# Substitutions in a minibinder against a leucine-rich repeat protein

The target is a leucine-rich repeat-containing protein from *Roseivirga pacifica*, possibly a single domain of it.

Target sequence: MPKMDRKEKRFWELFHGFKNEKAIPEVTDRLFYKEMELYDEHLEYISRRVKKVDRLEMNETYVTDTGLEALTKMERIKELQLKSLEGVTDAAIPVLSQIKGLELLHLGGTSVTVNGAKGLSAAANLNRLILSRGNATDAEIEALKAALPNCDVAVNP

Starting binder sequence: SAKELRMVFMYIVNRMANQGVPDFELFQARAEAVYQRLAKRYKDNGLADDLEGLADAREEEMGKLGYDLSETVEIVKAEVRRRQQ

The predicted pose of the binder on its target:
């Protein structure tokens, strides 16, 4: 594994208490960053070291569409929670669809629309999707559900 | 500041969560209740800038509930000092 530079070392120590590369698990159950100063560049550090995670939660952080590209380098993310990330838009949908092993995706409070979420039909393993209704009509919600027939879709008000 | 008080809380909570605390939902509820009580006390007494004191108070209160925050509090205090340079 490559050695960490100073910025990456600070991230791992502050967010996790890991002092060196050997302390960072390649496979882990949960990475939890709710309400932290997590930015797009931090996802590069994570994807460089962690290959498989069951639950990755970054609700109410500062990650945007751009940062999510790093997650496609990981071998498996089962559950991804992006609640209230206003910088996550329909532009992220192709990237999210390429995340390996993704089973649950929470997009509530993001800028992703019901119509844009239809592109998640490309996410082969997705079986649970939560997002905000926004301005969507009942017909648009039904179209989303029809586009994702094997997915339990919850559209919250 | 109120934002900085919340930041100290969330760094502590998230770091504990990432280490695998038993009964995660109970831990979060207790940590939040302690935070709300201490943050109000610190703000009401003009101590909103005493981030290290808040971290120490959090360690004490959570310790009464059986949680050992000593390592995490040390790390957060070091970050507070770094930001104050």
């Amino acid at each position: 594994m490559p050695k960490m530079d100073r910025k990456e070392k600070r991230f791992w120590e502050l967010f996790h208490g890991f002092k060196n590369e050997k302390a960072i698990p390649e496979v882990t159950d949960r990475l939890f960053y709710k309400e932290m100063e997590l930015y797009d560049e931090h996802l590069e550090y994570i994807s460089r070291r962690v290959k498989k995670v069951d639950r990755l939660e970054m609700n109410e952080t500062y990650v945007t569409d751009t940062g999510l590209e790093a997650l496609t380098k990981m071998e498996r993310i089962k559950e991804l929670q992006l609640k209230s990330l206003e910088g996550v838009t329909d532009a992220a949908i192709p990237v999210l669809s390429q995340i390996k092993g993704l089973e649950l995706l929470h997009l509530g409070g993001t800028s992703v629309t019901v119509n844009g979420a239809k592109g998640l039909s490309a996410a082969a393993n997705l079986n649970r999707l939560i997002l905000s209704r926004g301005n969507a009509t009942d017909a648009e919600i039904e179209a989303l559900k029809a586009a994702l027939p094997n997915c339990d879709v919850a559209v919250n008000p | 500041s109120a934002k900085e008080l919340r930041m100290v809380f969330m760094y502590i909570v998230n770091r504990m969560a990432n280490q695998g605390v038993p009964d995660f939902e109970l831990f979060q509820a207790r940590a939040e209740a302690v935070y709300q009580r201490l943050a109000k006390r610190y703000k009401d007494n003009g101590l909103a800038d005493d981030l290290e004191g808040l971290a120490d108070a959090r360690e004490e209160e959570m310790g009464k509930l059986g949680y050992d925050l000593s390592e995490t509090v040390e790390i957060v205090k070091a970050e507070v000092r770094r930001r104050q340079q």

All structures and binding effects described here are computed predictions, and none has been measured in an experiment.

## Helix 1 and its neighboring helices

Round 1 makes two substitutions in the binder's helix 1, M7I and R15E. Met7 only grazes the target's Glu37, while Arg15 lies against the target's Phe15 and His16. Predicted binding is reduced, and the starting design is kept. The variant cannot be placed reliably on the target, so its contacts are unknown. A carboxylate may be poorly suited to the aromatic residues beside position 15, although M7I could also contribute.

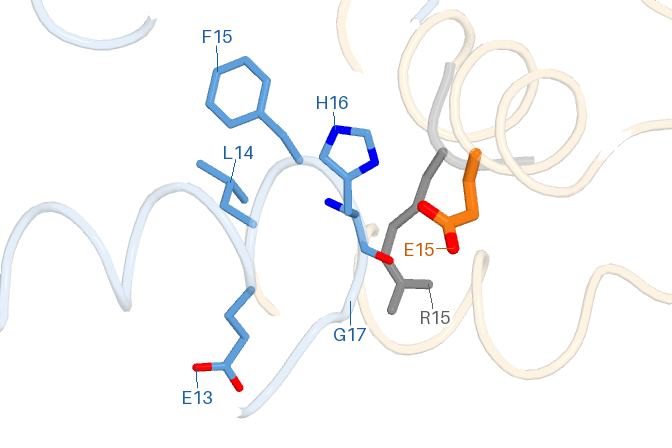
R15E near the target's Glu13 to Gly17, with the old side chain in gray, the new one in orange and target residues in blue. Throughout, dashed lines are the polar contacts of just the one model drawn; the discussion ignores those that don't recur across predictions.

Round 2 combines A2E in helix 1 with F24L in helix 2. Ala2 has no stable contact with the target, and Phe24 rests on the target's Arg30 and Phe32. This variant is predicted to bind better and becomes the best design so far, carrying both substitutions forward. Glu2 remains off the interface, while Leu24 keeps the partners that phenylalanine had. Elsewhere, the binder's Tyr11 gains a hydrogen bond to the backbone of the target's Glu37. An aromatic ring thus appears unnecessary at position 24, but the gain cannot be assigned to either substitution alone.

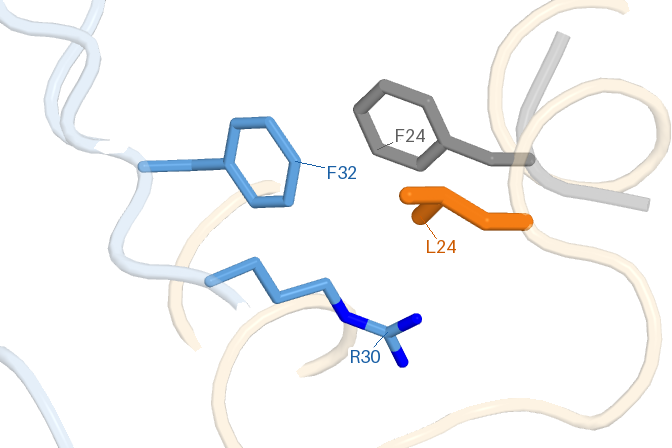
F24L with the target's Arg30 and Phe32.

Round 3 introduces N18D in helix 1 and E71P in helix 4. Asn18 touches the target's His16 and forms a hydrogen bond to the backbone of its Phe32, whereas Glu71 just brushes the target's Lys19. Predicted binding is reduced, and the pair is dropped. Asp18 keeps a backbone hydrogen bond but loses His16, and Pro71 makes no lasting contact. The binder's Tyr11 and Arg15 also lose hydrogen bonds to the target backbone. A charge may be costly where a neutral amide sat, and proline, which lacks a backbone NH, may disturb its helix.

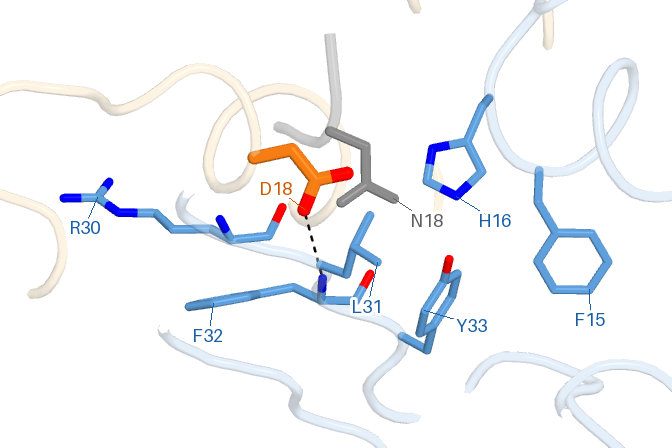
N18D with the target's Phe15, His16 and Arg30 to Tyr33.

## Helix 1 along the target's helix, strand and loop

In round 4, the substitutions are K3D and R15K. Lys3 has only marginal contact with the target's Tyr62. Arg15 lies on the target's Phe15 and His16 and forms hydrogen bonds to the backbone of its Glu13 and Leu14. The variant is predicted to bind far worse than the best design so far, and no dependable complex emerges. Lysine keeps the charge but may not reproduce the contacts of arginine's flat guanidinium group. The charge reversal at position 3 is another possible cause.

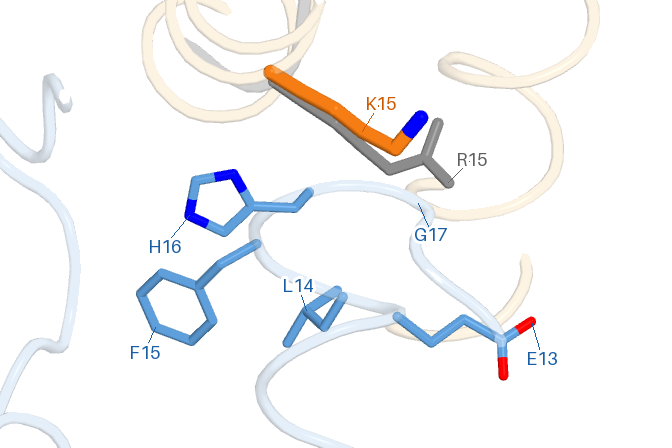
R15K with the target's Glu13 to Gly17.

Round 5 replaces two binder arginines through R6K and R83Q. Arg6, in helix 1, forms a salt bridge with the target's Glu35 while lying near its like-charged Lys34. Arg83, in helix 4, pairs with the target's Glu37. Predicted binding is greatly reduced, and both arginines stay. The variant's position on the target is uncertain. Glutamine cannot form a salt bridge and lysine offers a different geometry, so the links to both acidic loop residues may weaken together.

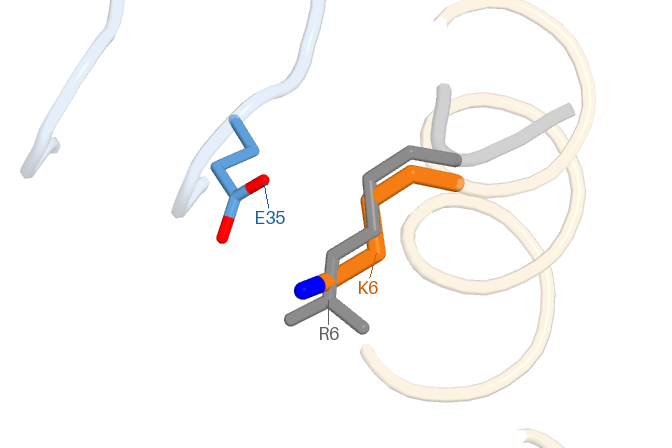
R6K with the target's Glu35.

Round 6 pairs R6N with Y11D, both in helix 1. Arg6 supplies the salt bridge to the target's Glu35. Tyr11 lies against the target's Leu14, Phe15 and Met36 and forms a hydrogen bond to the backbone of its Glu37. The result is predicted to bind much worse and is discarded. There is no reliable complex to inspect, but either change is a plausible cause: asparagine removes the charge facing Glu35, and aspartate brings a charge to a hydrophobic patch close to Glu37.

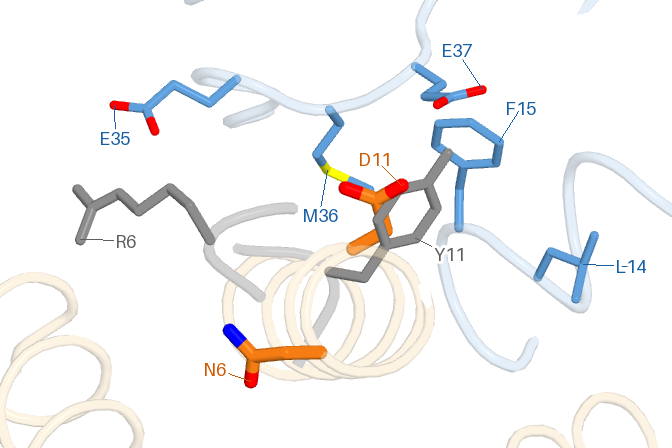
Y11D and R6N with the target's Leu14, Phe15, Glu35, Met36 and Glu37.

## Helix 1 at the target's Phe32 and His16

Round 7 alters adjacent helix 1 residues with A17V and N18G. Ala17 sits against the target's Phe32, and its backbone forms a hydrogen bond with the target's Arg30. Asn18 contacts the target's His16 and the Phe32 backbone. Predicted binding is sharply reduced, so neither change is retained, and the binding mode is unresolved. Glycine removes the amide side chain, while valine may crowd Phe32. Both also favor helices less than alanine does.

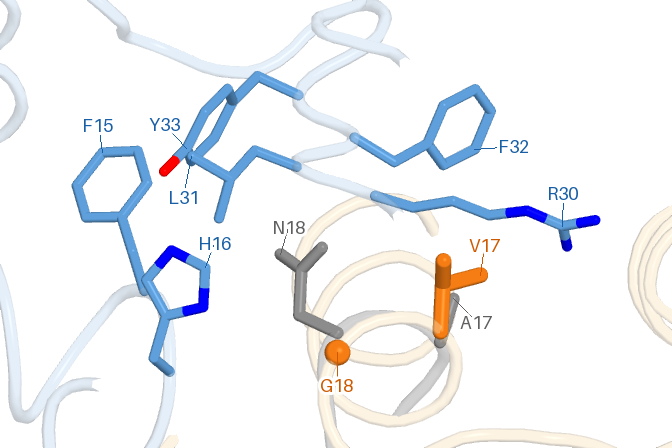
N18G and A17V with the target's Phe15, His16 and Arg30 to Tyr33.

Round 8 consists of Y11F and N18I. Tyr11 covers the target's Leu14, Phe15 and Met36 and reaches the Glu37 backbone, while Asn18 links the target's His16 and Phe32. This variant is predicted to bind far worse and is set aside. It finds no well-defined placement. Both substitutions remove a polar group, but isoleucine is the more drastic change, and it may leave the target's strand backbone without a hydrogen-bonding partner.

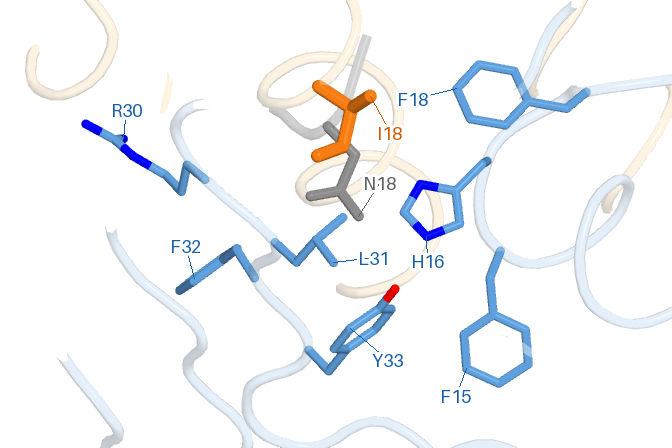
N18I with the target's Phe15, His16, Phe18 and Arg30 to Tyr33.

## Helix 4 at the target's Leu14

Round 9 makes a single substitution, E79S, at a helix 4 residue that leans on the target's Leu14. Predicted binding is reduced, and Glu79 is retained. Ser79 has no consistent target contact, a loss not offset by a new contact between the binder's Asn18 and the target's Leu31. Glutamate's methylene groups probably help cover Leu14, which serine is too short to reach.

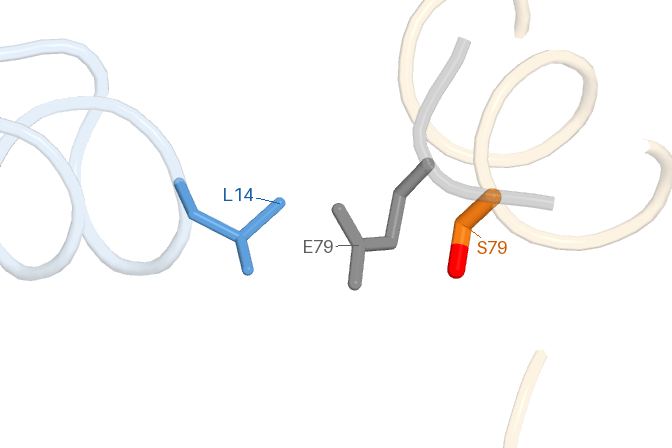
E79S with the target's Leu14.

## The middle of helix 1

Round 10 brings together N14H and V21I. Asn14 lies against the target's Phe32 and Met36 and forms a hydrogen bond to the backbone of its Lys34. Val21, in the loop after helix 1, scarcely reaches the target's Arg30. Predicted binding is greatly reduced, and the variant is not kept. No trustworthy structure shows why. Histidine can form hydrogen bonds, but its ring may be too bulky or wrongly oriented for this site.

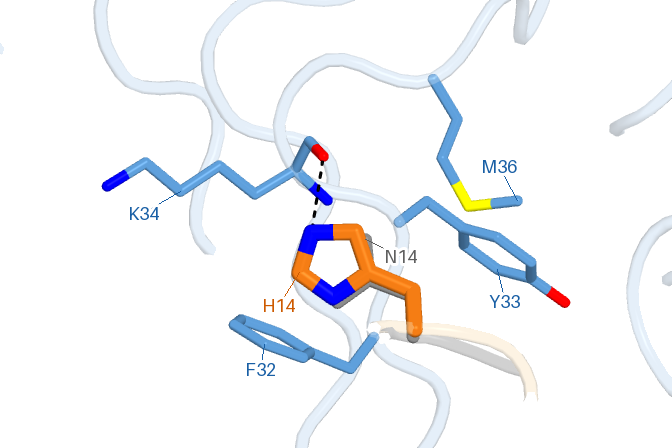
N14H with the target's Phe32, Tyr33, Lys34 and Met36.

Round 11 changes the same positions with N14L and V21A, replacing the amide beside the target's Lys34 backbone and shortening the loop residue near its Arg30. This variant, too, is predicted to bind far worse and is dropped. Its placement is again uncertain. Leucine is close to asparagine in shape, but its side chain cannot form hydrogen bonds. Together, the two rounds suggest a need for a compact polar group at position 14, although both also alter Val21.

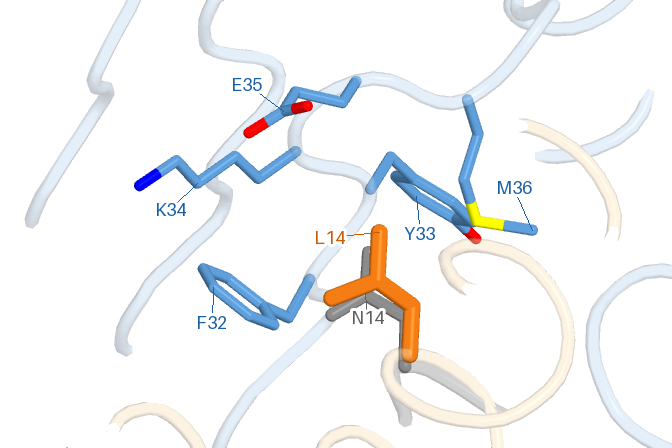
N14L with the target's Phe32 to Met36.

Round 12 introduces R15I alone. Arg15 contacts the target's Phe15 and His16 and forms hydrogen bonds to its Glu13 and Leu14 backbone. Predicted binding is greatly improved, making this the best design so far. Ile15 gives up those hydrogen bonds and nestles against the target's Leu14, Phe15 and His16. The binder's Asn18 and Gln28 also gain contact with the target's Phe32. The site seems to prefer a compact hydrophobic side chain, which can be buried without the cost of stripping water from a charge. That reading also fits the glutamate and lysine variants.

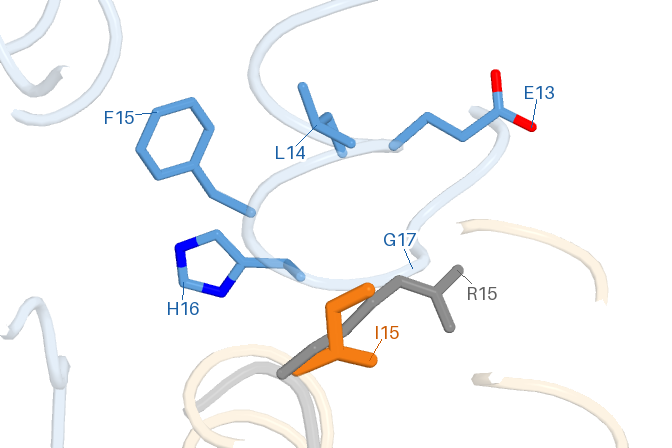
R15I with the target's Glu13 to Gly17.

## Contacts with the target's acidic loop and strand

Round 13 applies R83A to the helix 4 arginine that forms a salt bridge with the target's Glu37. The variant is predicted to bind worse, so Arg83 stays. Ala83 makes no persistent contact with the target. Because the substitution is isolated, the lost charge pair is the likely explanation.

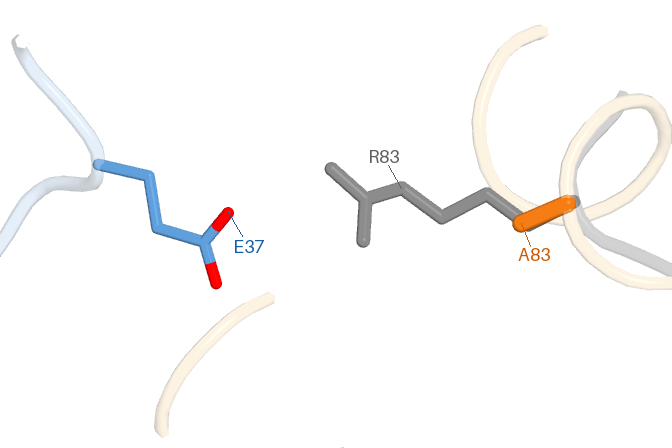
R83A with the target's Glu37.

Round 14 combines N18L and L24A. Asn18 now forms hydrogen bonds to the backbone of the target's Phe15 and Phe32 and touches its His16 and Phe32. Leu24 rests on the target's Arg30 and Phe32. Predicted binding is greatly reduced, and both original residues are kept. The variant has no credible bound arrangement. Leucine cannot supply the amide's hydrogen bonds, and alanine probably leaves a gap beside Phe32.

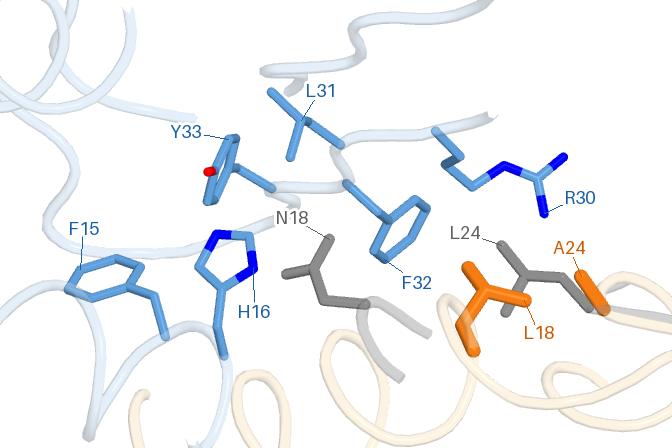
N18L and L24A, with the variant laid onto the earlier design's pose, beside the target's Phe15, His16 and Arg30 to Tyr33.

Round 15 makes Y11M in helix 1 and R58L in helix 3. At this stage Tyr11 contacts the target's Leu14 and Met36, while Arg58 has no regular target contact. Predicted binding is improved, and both substitutions are carried forward. Met11 touches only Met36, Leu58 stays off the interface, and the binder's Arg83 moves near the target's like-charged Arg10. These contacts do not explain the gain. Flexible methionine may fit more easily, or Leu58 may help the binder's fold, but the effects are not separated.

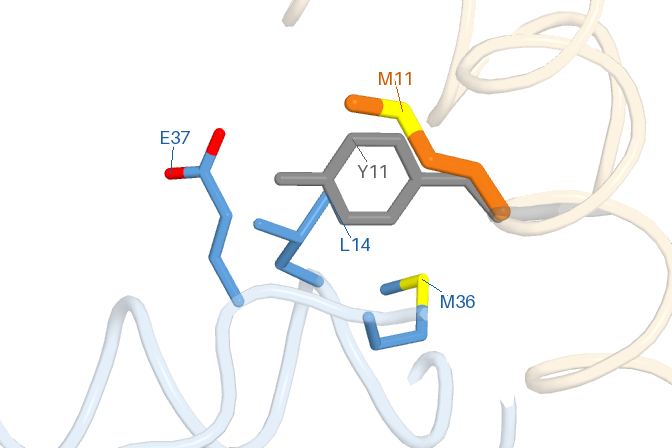
Y11M with the target's Leu14, Met36 and Glu37.

## The complex as a whole

The best design overall comes from round 15 and carries A2E, Y11M, R15I, F24L and R58L. It is predicted to bind far better than the starting design, and its interface is modelled with confidence.

Final binder sequence: SEKELRMVFMMIVNIMANQGVPDLELFQARAEAVYQRLAKRYKDNGLADDLEGLADALEEEMGKLGYDLSETVEIVKAEVRRRQQ

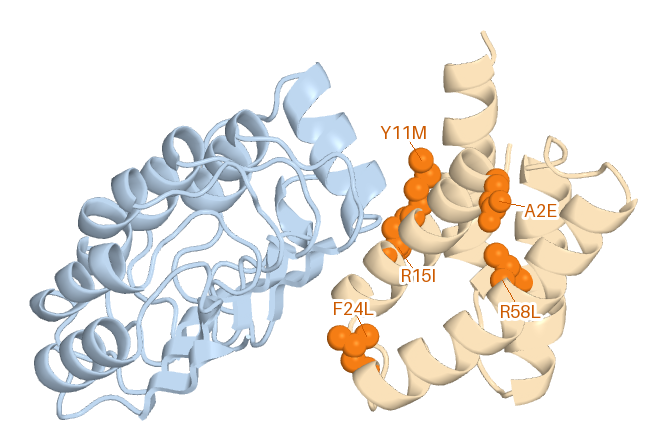
The whole final complex, with the target in pale blue, the binder in pale orange and side chains that differ from the start as orange spheres.

## What the target wants from a binder

The predictions favor an interface centered on helix 1 that combines hydrophobic contact with neutral hydrogen-bonding groups. The clearest preference is for isoleucine over arginine at binder position 15, against the target's Leu14. Methionines at positions 10 and 11 lie along the target's Lys34, Glu35 and Met36, while Ala17, Leu24 and Gln28 surround its Phe32.

Asparagine appears favored at positions 14 and 18, where it bonds to the target backbone at Lys34 and at Phe15 and Phe32, respectively. Every variant replacing either asparagine is predicted to bind worse, though each carries a second substitution.

At the edges, the predictions favor Arg6 opposite the target's Glu35, and Glu79, which covers the target's Leu14 and finally pairs with its Arg10. Arg83 is preferred to alanine, although its salt bridge to Glu37 is not evident in the final complex, where it and the binder's Arg82 lie near the target's Arg10.

The changes to avoid, on these predictions, are charged side chains at positions 11, 15 and 18, loss of the amides at 14 and 18, and truncation at 24, 79 or 83. Of these, only the preferences at 15, 79 and 83 rest on single substitutions.